Nanobody side chains at the helical face of a Vibrio tetratricopeptide repeat protein

A histidine, able both to hydrogen-bond and to pack against other rings, stands on one helix of this site on a tetratricopeptide repeat protein from Vibrio parahaemolyticus. The binder facing it is a nanobody. All structures and effects described here come from computation, and none from experiment.

Target sequence: RSSDLVLPTIALFINGQAVDGLGGPQPIDAIATMLQKHLPSPDEQLLKQVSELLQQGEHAQALSIIHTLPPELQERGDVKLAMADCLLETKQFDIAQELLNAIPLEYQDNYYKSLIAKLELHL

Starting nanobody: QVQLVESGGGLVQAGGSLRLSCAASGFTLKSQITYWYRQAPGKEREWVAAIYSSGGSTEYADSVKGRFTISRDNAKNTVYLQMNSLKPEDTAVYYCYVYGPRSYWGQGTQVTVSA

Computed backbone of the complex, before any changes:
């Protein structure tokens, strides 16, 4: 019998589908590297956390996380929407209005429209 | 032309104090959120403090809370960072960052705290 038989040791499944794997014994660093290829970036993880906090009404916590984002990321239209949401809830209406008035058309989705409606209740 | 100019950096002994200034021209700081960020050699830029447009409410990173105070003088269109009880780990380039529909960075000012 040949020595060609190789068994996968680790398989990564996403939504029930095998998407990656490592054959044979592997150090923990190799497993971590494989996982990172399929995980959101650290910045995307923070943005997901902001979205979850906003859905829970935890605007002060969301705002604290937005402060820690790289400034380049704070310039994205979706992050400006999240910032405007936090600013409206904390009664910073002037800057919230300025941000919302400057949102590019590609970010003027249903979330944007809900924030505009919320701003208009204050006016 | 829009411009942000930081000043007030320098060399100071541990336990000492400095006051940084961020003077704006071409727009009004009162209508914007102003941040201080810092970047130590070999490290990523980190947020230090914020002062909001309305009411002048403030927030601070845990590492500087109780030692640093951000403030705004609307007549001078200038934001300040008063830094007290300075530590060597406060050594960094400090940047003023003004946040709004269009955001602006200052050039940075060096703060060096010797042991």
């Amino acid at each position: 019998r040949s020595s060609d038989l190789v068994l996968p040791t680790i398989a990564l499944f996403i939504n029930g589908q095998a998407v990656d794997g490592l054959g044979g014994p592997q150090p923990i660093d190799a497993i971590a590297t494989m996982l990172q290829k399929h995980l959101p970036s650290p910045d995307e993880q923070l943005l997901k956390q902001v979205s979850e906090l906003l859905q829970q009404g935890e605007h002060a916590q969301a705002l604290s996380i937005i402060h820690t984002l790289p400034p380049e990321l704070q310039e994205r239209g979706d992050v400006k929407l999240a910032m405007a949401d936090c600013l409206l809830e904390t009664k910073q209406f002037d800057i919230a209005q300025e941000l919302l008035n400057a949102i590019p058309l590609e970010y003027q989705d249903n979330y944007y429209k809900s924030l505009i409606a919320k701003l208009e209740l204050h006016l | 032309q829009v411009q942000l100019v930081e000043s007030g950096g320098g060399l100071v002994q541990a336990g000492g104090s400095l006051r940084l200034s961020c003077a704006a021209s071409g727009f009004t700081l009162k209508s914007q959120i102003t941040y201080w960020y810092r970047q130590a050699p070999g490290k990523e830029r980190e947020w230090v403090a914020a002062i909001y447009s309305s009411g002048g409410s403030t927030e601070y990173a845990d590492s500087v809370k109780g030692r640093f105070t951000i403030s705004r003088d609307n007549a001078k269109n200038t934001v300040y960072l008063q830094m007290n009880s300075l530590k060597p780990e406060d050594t960094a380039v400090y940047y003023c960052y003004v946040y709004g529909p269009r955001s602006y960075w200052g050039q940075g000012t060096q703060v060096t705290v010797s042991a």

Numbering runs sequentially along each chain and follows no antibody scheme. The histidine is target H67, initially surrounded by binder Y35, Y37, W47, Y52 and E59. Nearby, the target offers the hydrophobic M83, L87, I95 and L99 and the polar Q74, E75, K80 and Q92. Every swap is made in the nanobody, and each mutant is compared with the baseline, the best design up to that point.

1. Y97K is introduced in CDR3, and the predicted outcome for binding is an improvement. The tyrosine packs on target P71 and hydrogen-bonds to E75. Lysine gives up that packing but forms a salt bridge with E75 and a hydrogen bond to Q74. A flexible, positive side chain appears to suit this polar, acidic patch, even though binder Y37 loses its bond to the H67 backbone. Y97K enters the baseline.

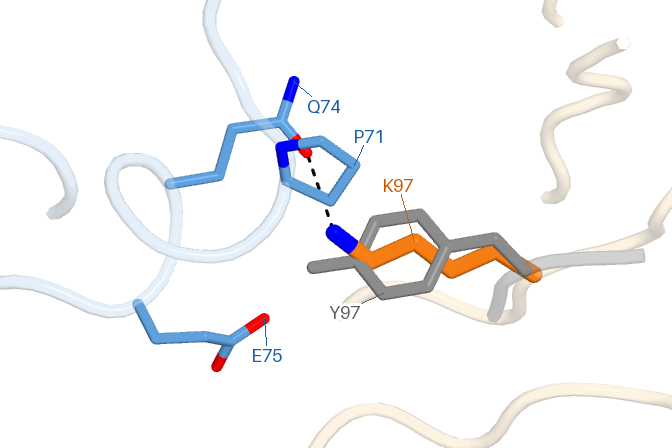
Y97K beside target P71, Q74 and E75, with the old side chain gray, the new one orange and target residues blue. These views use one predicted model apiece and draw its polar contacts as dashes; some don't hold up in repeat predictions, and the text doesn't count them.

2. Grafting Y52H and Y99W onto the baseline greatly loosens its predicted grip. Y52, in CDR2, hydrogen-bonds to target H67 and packs against it, L63, L87 and Q92. Y99, in CDR3, lies on target Q74, M83 and L99. Histidine may be too small for the first site or tryptophan too bulky for the second, but the mutant has no reliable pose in which to check either idea.

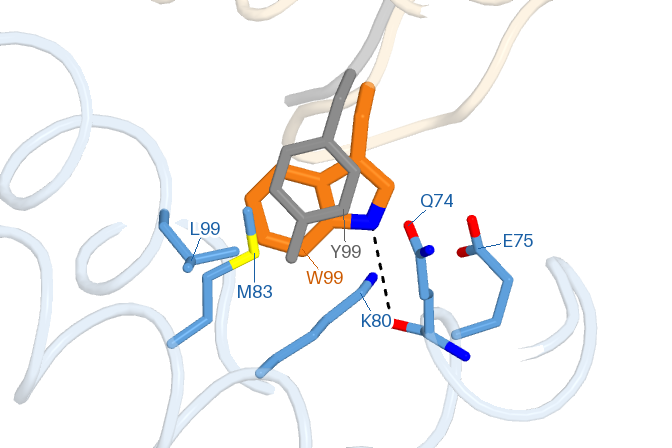
Y99W with target Q74, E75, K80, M83 and L99.

3. Engineered into CDR2, A50D and E59S sharply weaken modelled binding. A50 only grazes target H67, while E59 hydrogen-bonds to it. Serine probably cannot reach as far as glutamate, and aspartate would bring a charge into close quarters. The complex becomes uncertain, and the two effects cannot be separated.

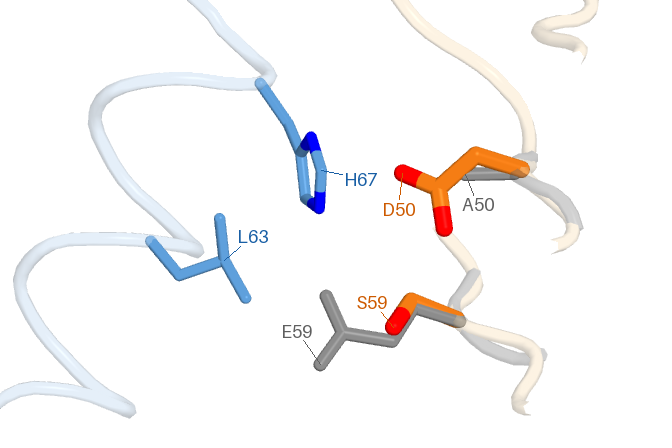
A50D and E59S, overlaid on the earlier pose, near target L63 and H67.

4. The Y35L and E59V mutant is set against the baseline, and its predicted binding is far inferior. Y35, in CDR1, packs on target H67, and both it and E59 hydrogen-bond to that histidine. Neither new side chain can make such a bond. Losing two polar partners at once may be costly, though no dependable pose shows which swap matters.

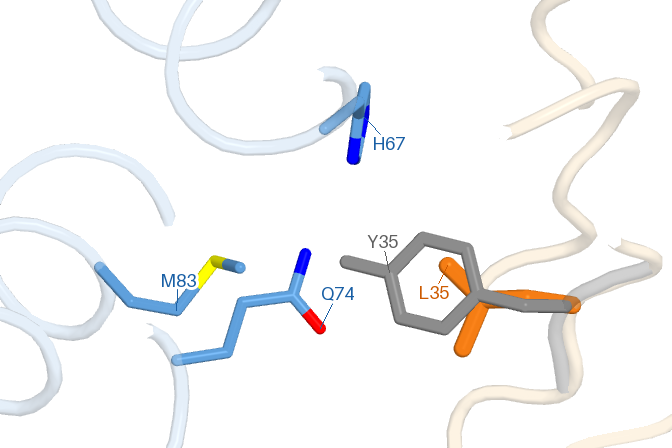
Y35L, overlaid on the earlier pose, with target H67, Q74 and M83.

5. Given S31L in CDR1 and S54G in CDR2, the model expects greatly diminished binding and cannot place the nanobody with confidence. S31 brushes target I95 and E98, and S54 bonds to the target's loop residue Q92 through its backbone. Glycine could in principle keep that bond, so the contacts do not explain the loss.

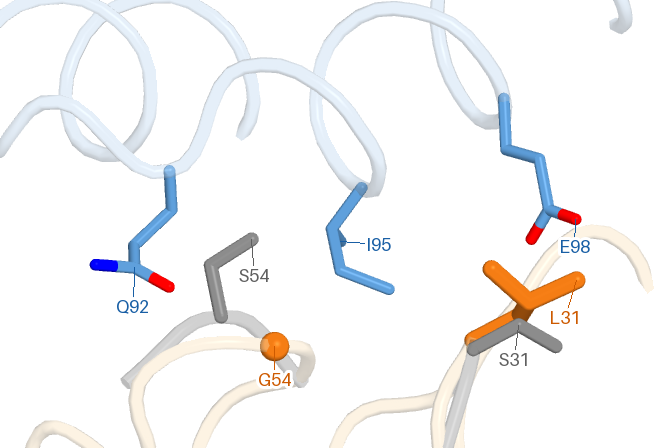
S31L and S54G beside target Q92, I95 and E98.

6. According to the prediction, Y99F makes the binder worse at holding the target. Phenylalanine keeps the packing on target Q74, M83 and L99 and adds K80, but it lacks the hydroxyl for tyrosine's bond to the Q74 backbone. Binder G100 also loses its backbone bond to K80. New contacts from binder A50 to H67 and E59 to S64 do not compensate, suggesting that the hydroxyl helps seat CDR3.

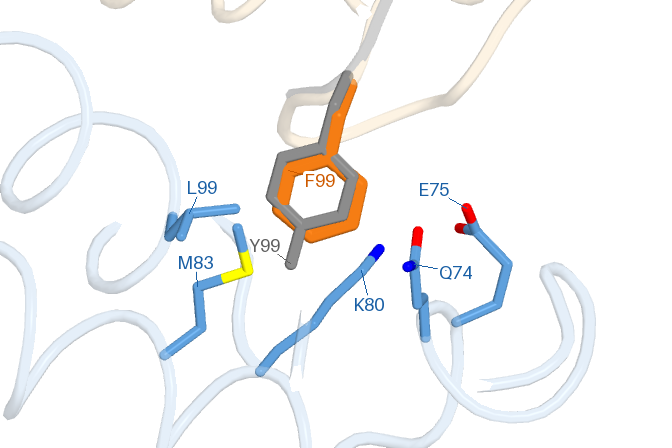
Y99F among target Q74, E75, K80, M83 and L99.

7. Y52L and S57R are made together in CDR2, and the computed outcome is a steep decline in binding. Leucine cannot reproduce the tyrosine's hydrogen bond to target H67 and offers less surface to L63 and L87. Arginine adds bulk and charge where serine hardly meets target Q92. Either could be responsible, since the binding arrangement is unresolved.

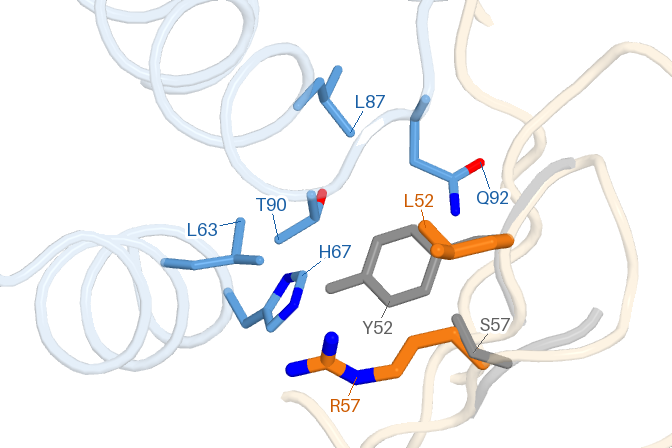
Y52L and S57R, overlaid on the earlier pose, with target L63, H67, L87, T90 and Q92.

8. Grafting S53R and G100D onto the baseline leaves a much looser predicted grip and no trustworthy pose. S53, in CDR2, has only glancing contact with target Q92 and I95. G100, in CDR3, bonds to target K80 through its backbone. Aspartate might seem a natural partner for that lysine, but any side chain here could disturb the backbone geometry. The arginine's share of the loss is unknown.

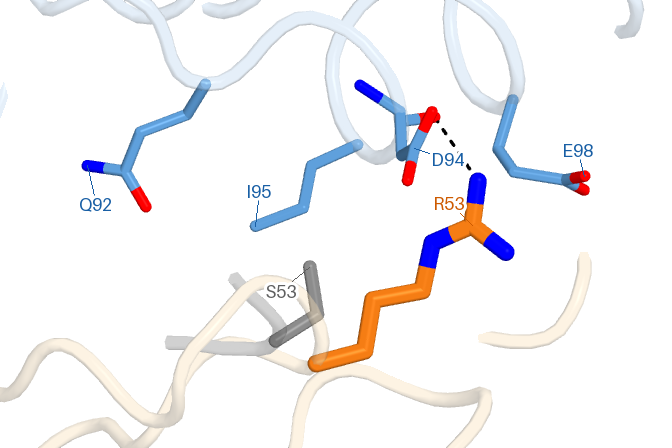
S53R near target Q92, D94, I95 and E98.

9. Engineered into the baseline, Y35F and Y52R severely weaken predicted binding. Both tyrosines pack on and hydrogen-bond to target H67. Phenylalanine removes one hydroxyl, while arginine replaces the other ring with a charge beside target L63 and L87. That hydrophobic setting plausibly disfavors arginine, but the mutant's contacts cannot be established.

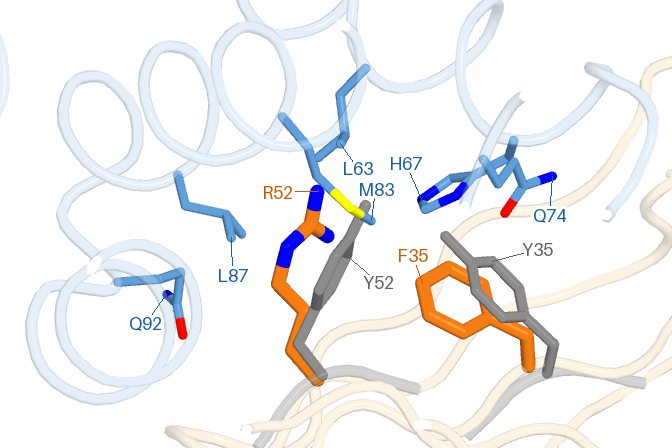
Y35F and Y52R with target L63, H67, Q74, M83, L87 and Q92.

10. The Y35R mutant is compared with the baseline, and its modelled binding is far inferior. This lone swap exchanges a ring lying against target H67 for a long, charged chain. No settled pose emerges, but a reasonable inference is that this position, close to target M83, accommodates a charge poorly.

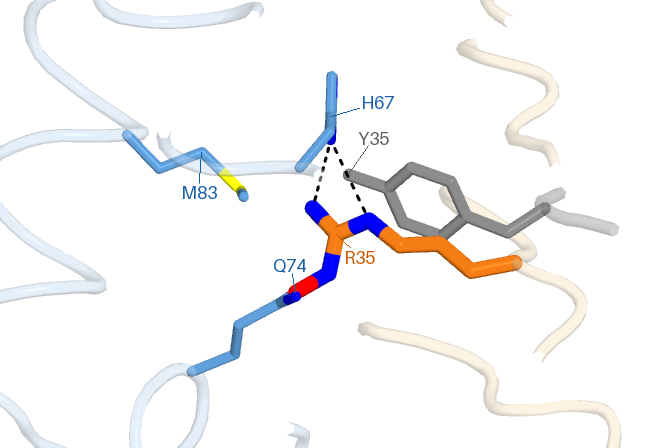
Y35R facing target H67, Q74 and M83.

11. Given K97S, the model expects much diminished binding, with the docking left in doubt. The lysine hydrogen-bonds to target Q74 and pairs with E75. Serine is uncharged and probably too short to reach them. The original tyrosine also reaches E75, so length seems to matter here as well as charge.

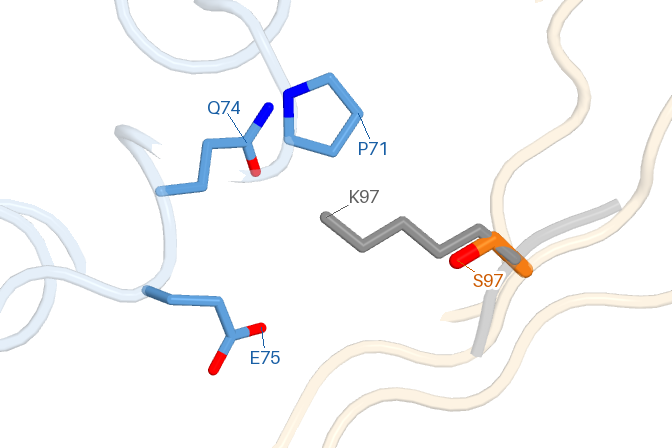
K97S beside target P71, Q74 and E75.

12. According to the prediction, S31P with Y52H makes the binder far worse at holding the target. Proline stiffens CDR1 where serine skims target I95 and E98, and histidine shortens the ring that spans target L63, H67, L87 and Q92. No convincing complex results. Y52H is shared with mutant 2, which casts suspicion on it without isolating it.

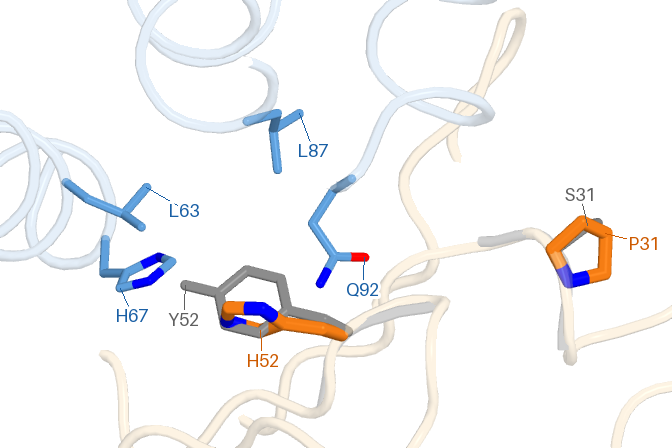
S31P and Y52H, overlaid on the earlier pose, with target L63, H67, L87 and Q92.

13. S31P is combined with E59Q, and the predicted outcome for binding is an improvement. Proline packs on target D94, I95 and E98, a fuller contact than serine makes. Glutamine keeps the hydrogen bond to target H67 and also packs against it, so a negative charge seems unnecessary there. Elsewhere, binder I33 shifts from L87 to M83 and Y52 from L63 to I95, while binder S54 gains a bond to D94 and Q32 loses one to E98. Neither swap can take sole credit, and both join the baseline. Proline's acceptability here points further to Y52H as the trouble in mutant 12.

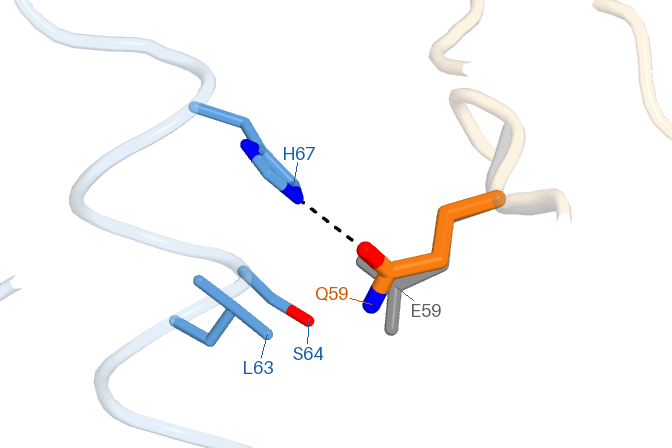
E59Q with target L63, S64 and H67.

14. Grafting Y35H onto the new baseline greatly loosens its predicted grip. Histidine could in principle mimic the tyrosine's packing and hydrogen bond to target H67, yet the model finds no credible placement. As with arginine, the replacement may be too polar for this position.

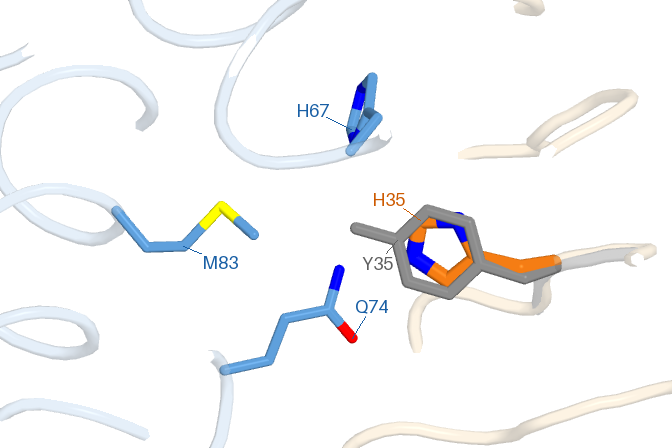
Y35H, overlaid on the earlier pose, near target H67, Q74 and M83.

15. Engineered into CDR1, T34P and Y35L tighten predicted binding. Leucine gives up the hydrogen bond to target H67 but still packs on it, and position 34 makes no steady target contact before or after. Binder Q32 regains E98, I33 returns from M83 to L87, and Y37 recovers its bond to the H67 backbone, while Y52 leaves I95 and S54 loses D94. Hydrophobic packing thus appears sufficient at position 35 in this setting. The contrast with mutant 4 could reflect E59V there, or the prolines and Q59 here. Both swaps are carried forward.

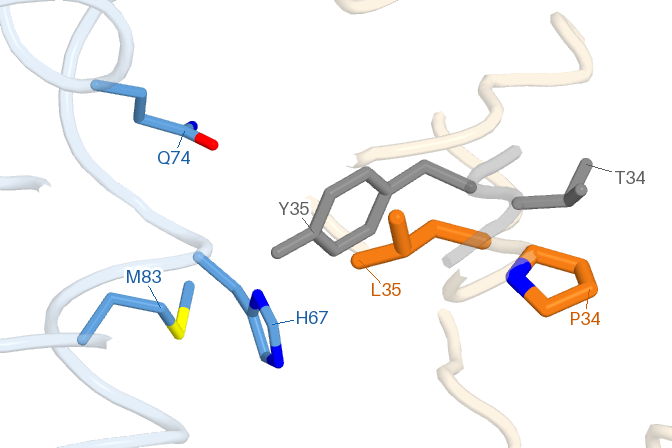
T34P and Y35L with target H67, Q74 and M83.

16. The P31E and S54V mutant is set against this baseline, and its computed binding is far inferior. P31 rests on target D94, I95 and E98, where glutamate would face two like charges. S54 packs on target Q92 and hydrogen-bonds to both Q92 and the K91 backbone, a close polar fit that branched valine may spoil. With the pose uncertain, both explanations remain tentative.

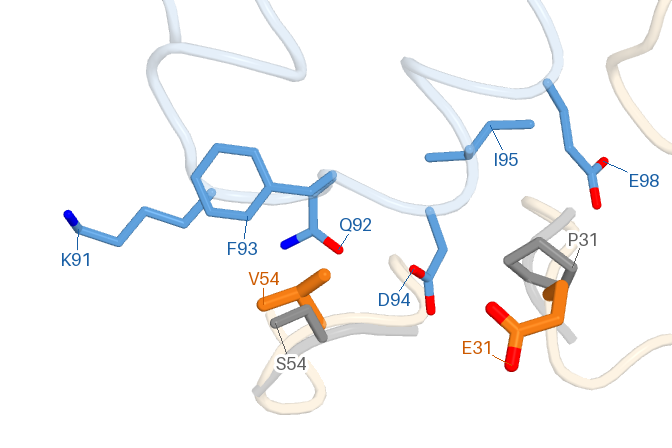
P31E and S54V, overlaid on the earlier pose, beside target K91, Q92, F93, D94, I95 and E98.

17. Given G100E, the model expects greatly diminished binding and offers no firm docking. The glycine's backbone bonds to target K80, but the acidic E98 is also nearby. Crowding, backbone strain or charge repulsion could explain the result, and any of them would also fit G100D in mutant 8.

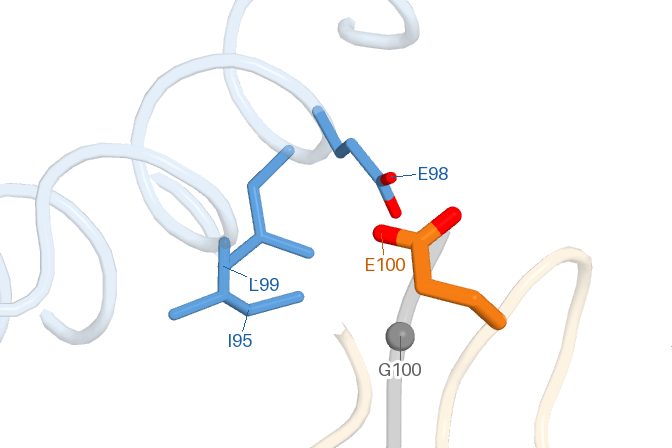
G100E, overlaid on the earlier pose, near target I95, E98 and L99.

18. According to the prediction, Y52L with S53P makes the binder much worse at holding the target. Leucine again removes the ring that packs on target L63, L87 and Q92, along with its hydroxyl for H67. S53 scarcely meets Q92, but proline could reshape CDR2. The pose is too doubtful to apportion the loss.

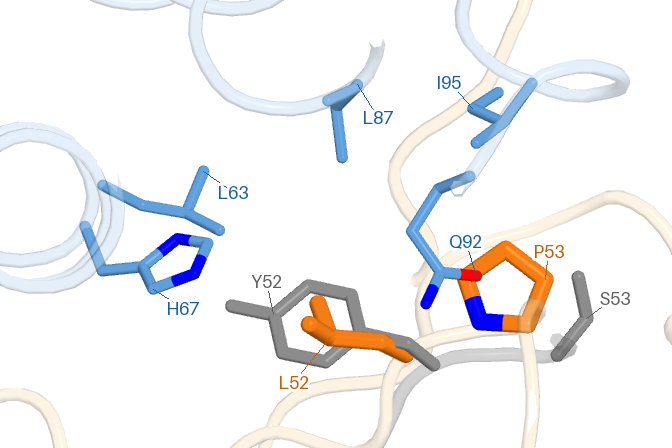
Y52L and S53P, overlaid on the earlier pose, with target L63, H67, L87, Q92 and I95.

The best design overall is mutant 15, carrying S31P, T34P, Y35L, E59Q and Y97K. It is predicted to bind far better than the starting nanobody, and its interface is modelled with confidence.

Final nanobody: QVQLVESGGGLVQAGGSLRLSCAASGFTLKPQIPLWYRQAPGKEREWVAAIYSSGGSTQYADSVKGRFTISRDNAKNTVYLQMNSLKPEDTAVYYCKVYGPRSYWGQGTQVTVSA

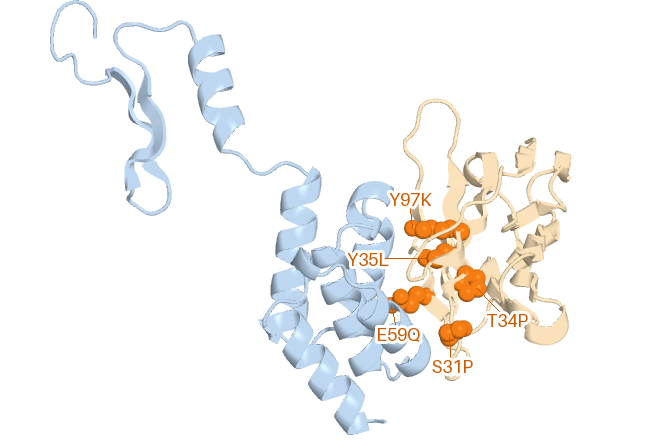
The final complex, with the target pale blue, the binder pale orange and side chains that differ from the start as orange spheres.

The predictions favor a binder that encloses target H67, with packing from L35, W47 and A50, a hydrogen bond from Y52, and a bond to its backbone from Y37. Position 35 takes leucine, at least alongside P34, or tyrosine, whereas arginine and histidine fare badly. Y52 also covers target L63 and L87, and every mutant replacing it is predicted to lose heavily, although each carries a second swap. Position 59 suits a long polar side chain, with the final glutamine bonding to the target's A60 backbone and packing on S64.

In CDR3, the models favor a long, positive side chain at 97 beside target Q74 and E75, though the final lysine retains only its Q74 bond and binder S103 engages E75. They prefer tyrosine to phenylalanine at 99, over target M83 and L99, and glycine at 100, whose backbone joins that of P101 in holding target K80. At the edge of the site, they favor a compact proline at 31 against target I95 and a small polar serine at 54 against the K91–Q92 loop. The predictions argue against shortening 97 to serine, placing an acid at 100 and, less certainly, placing one at 31 or stripping H67 of several polar partners at once.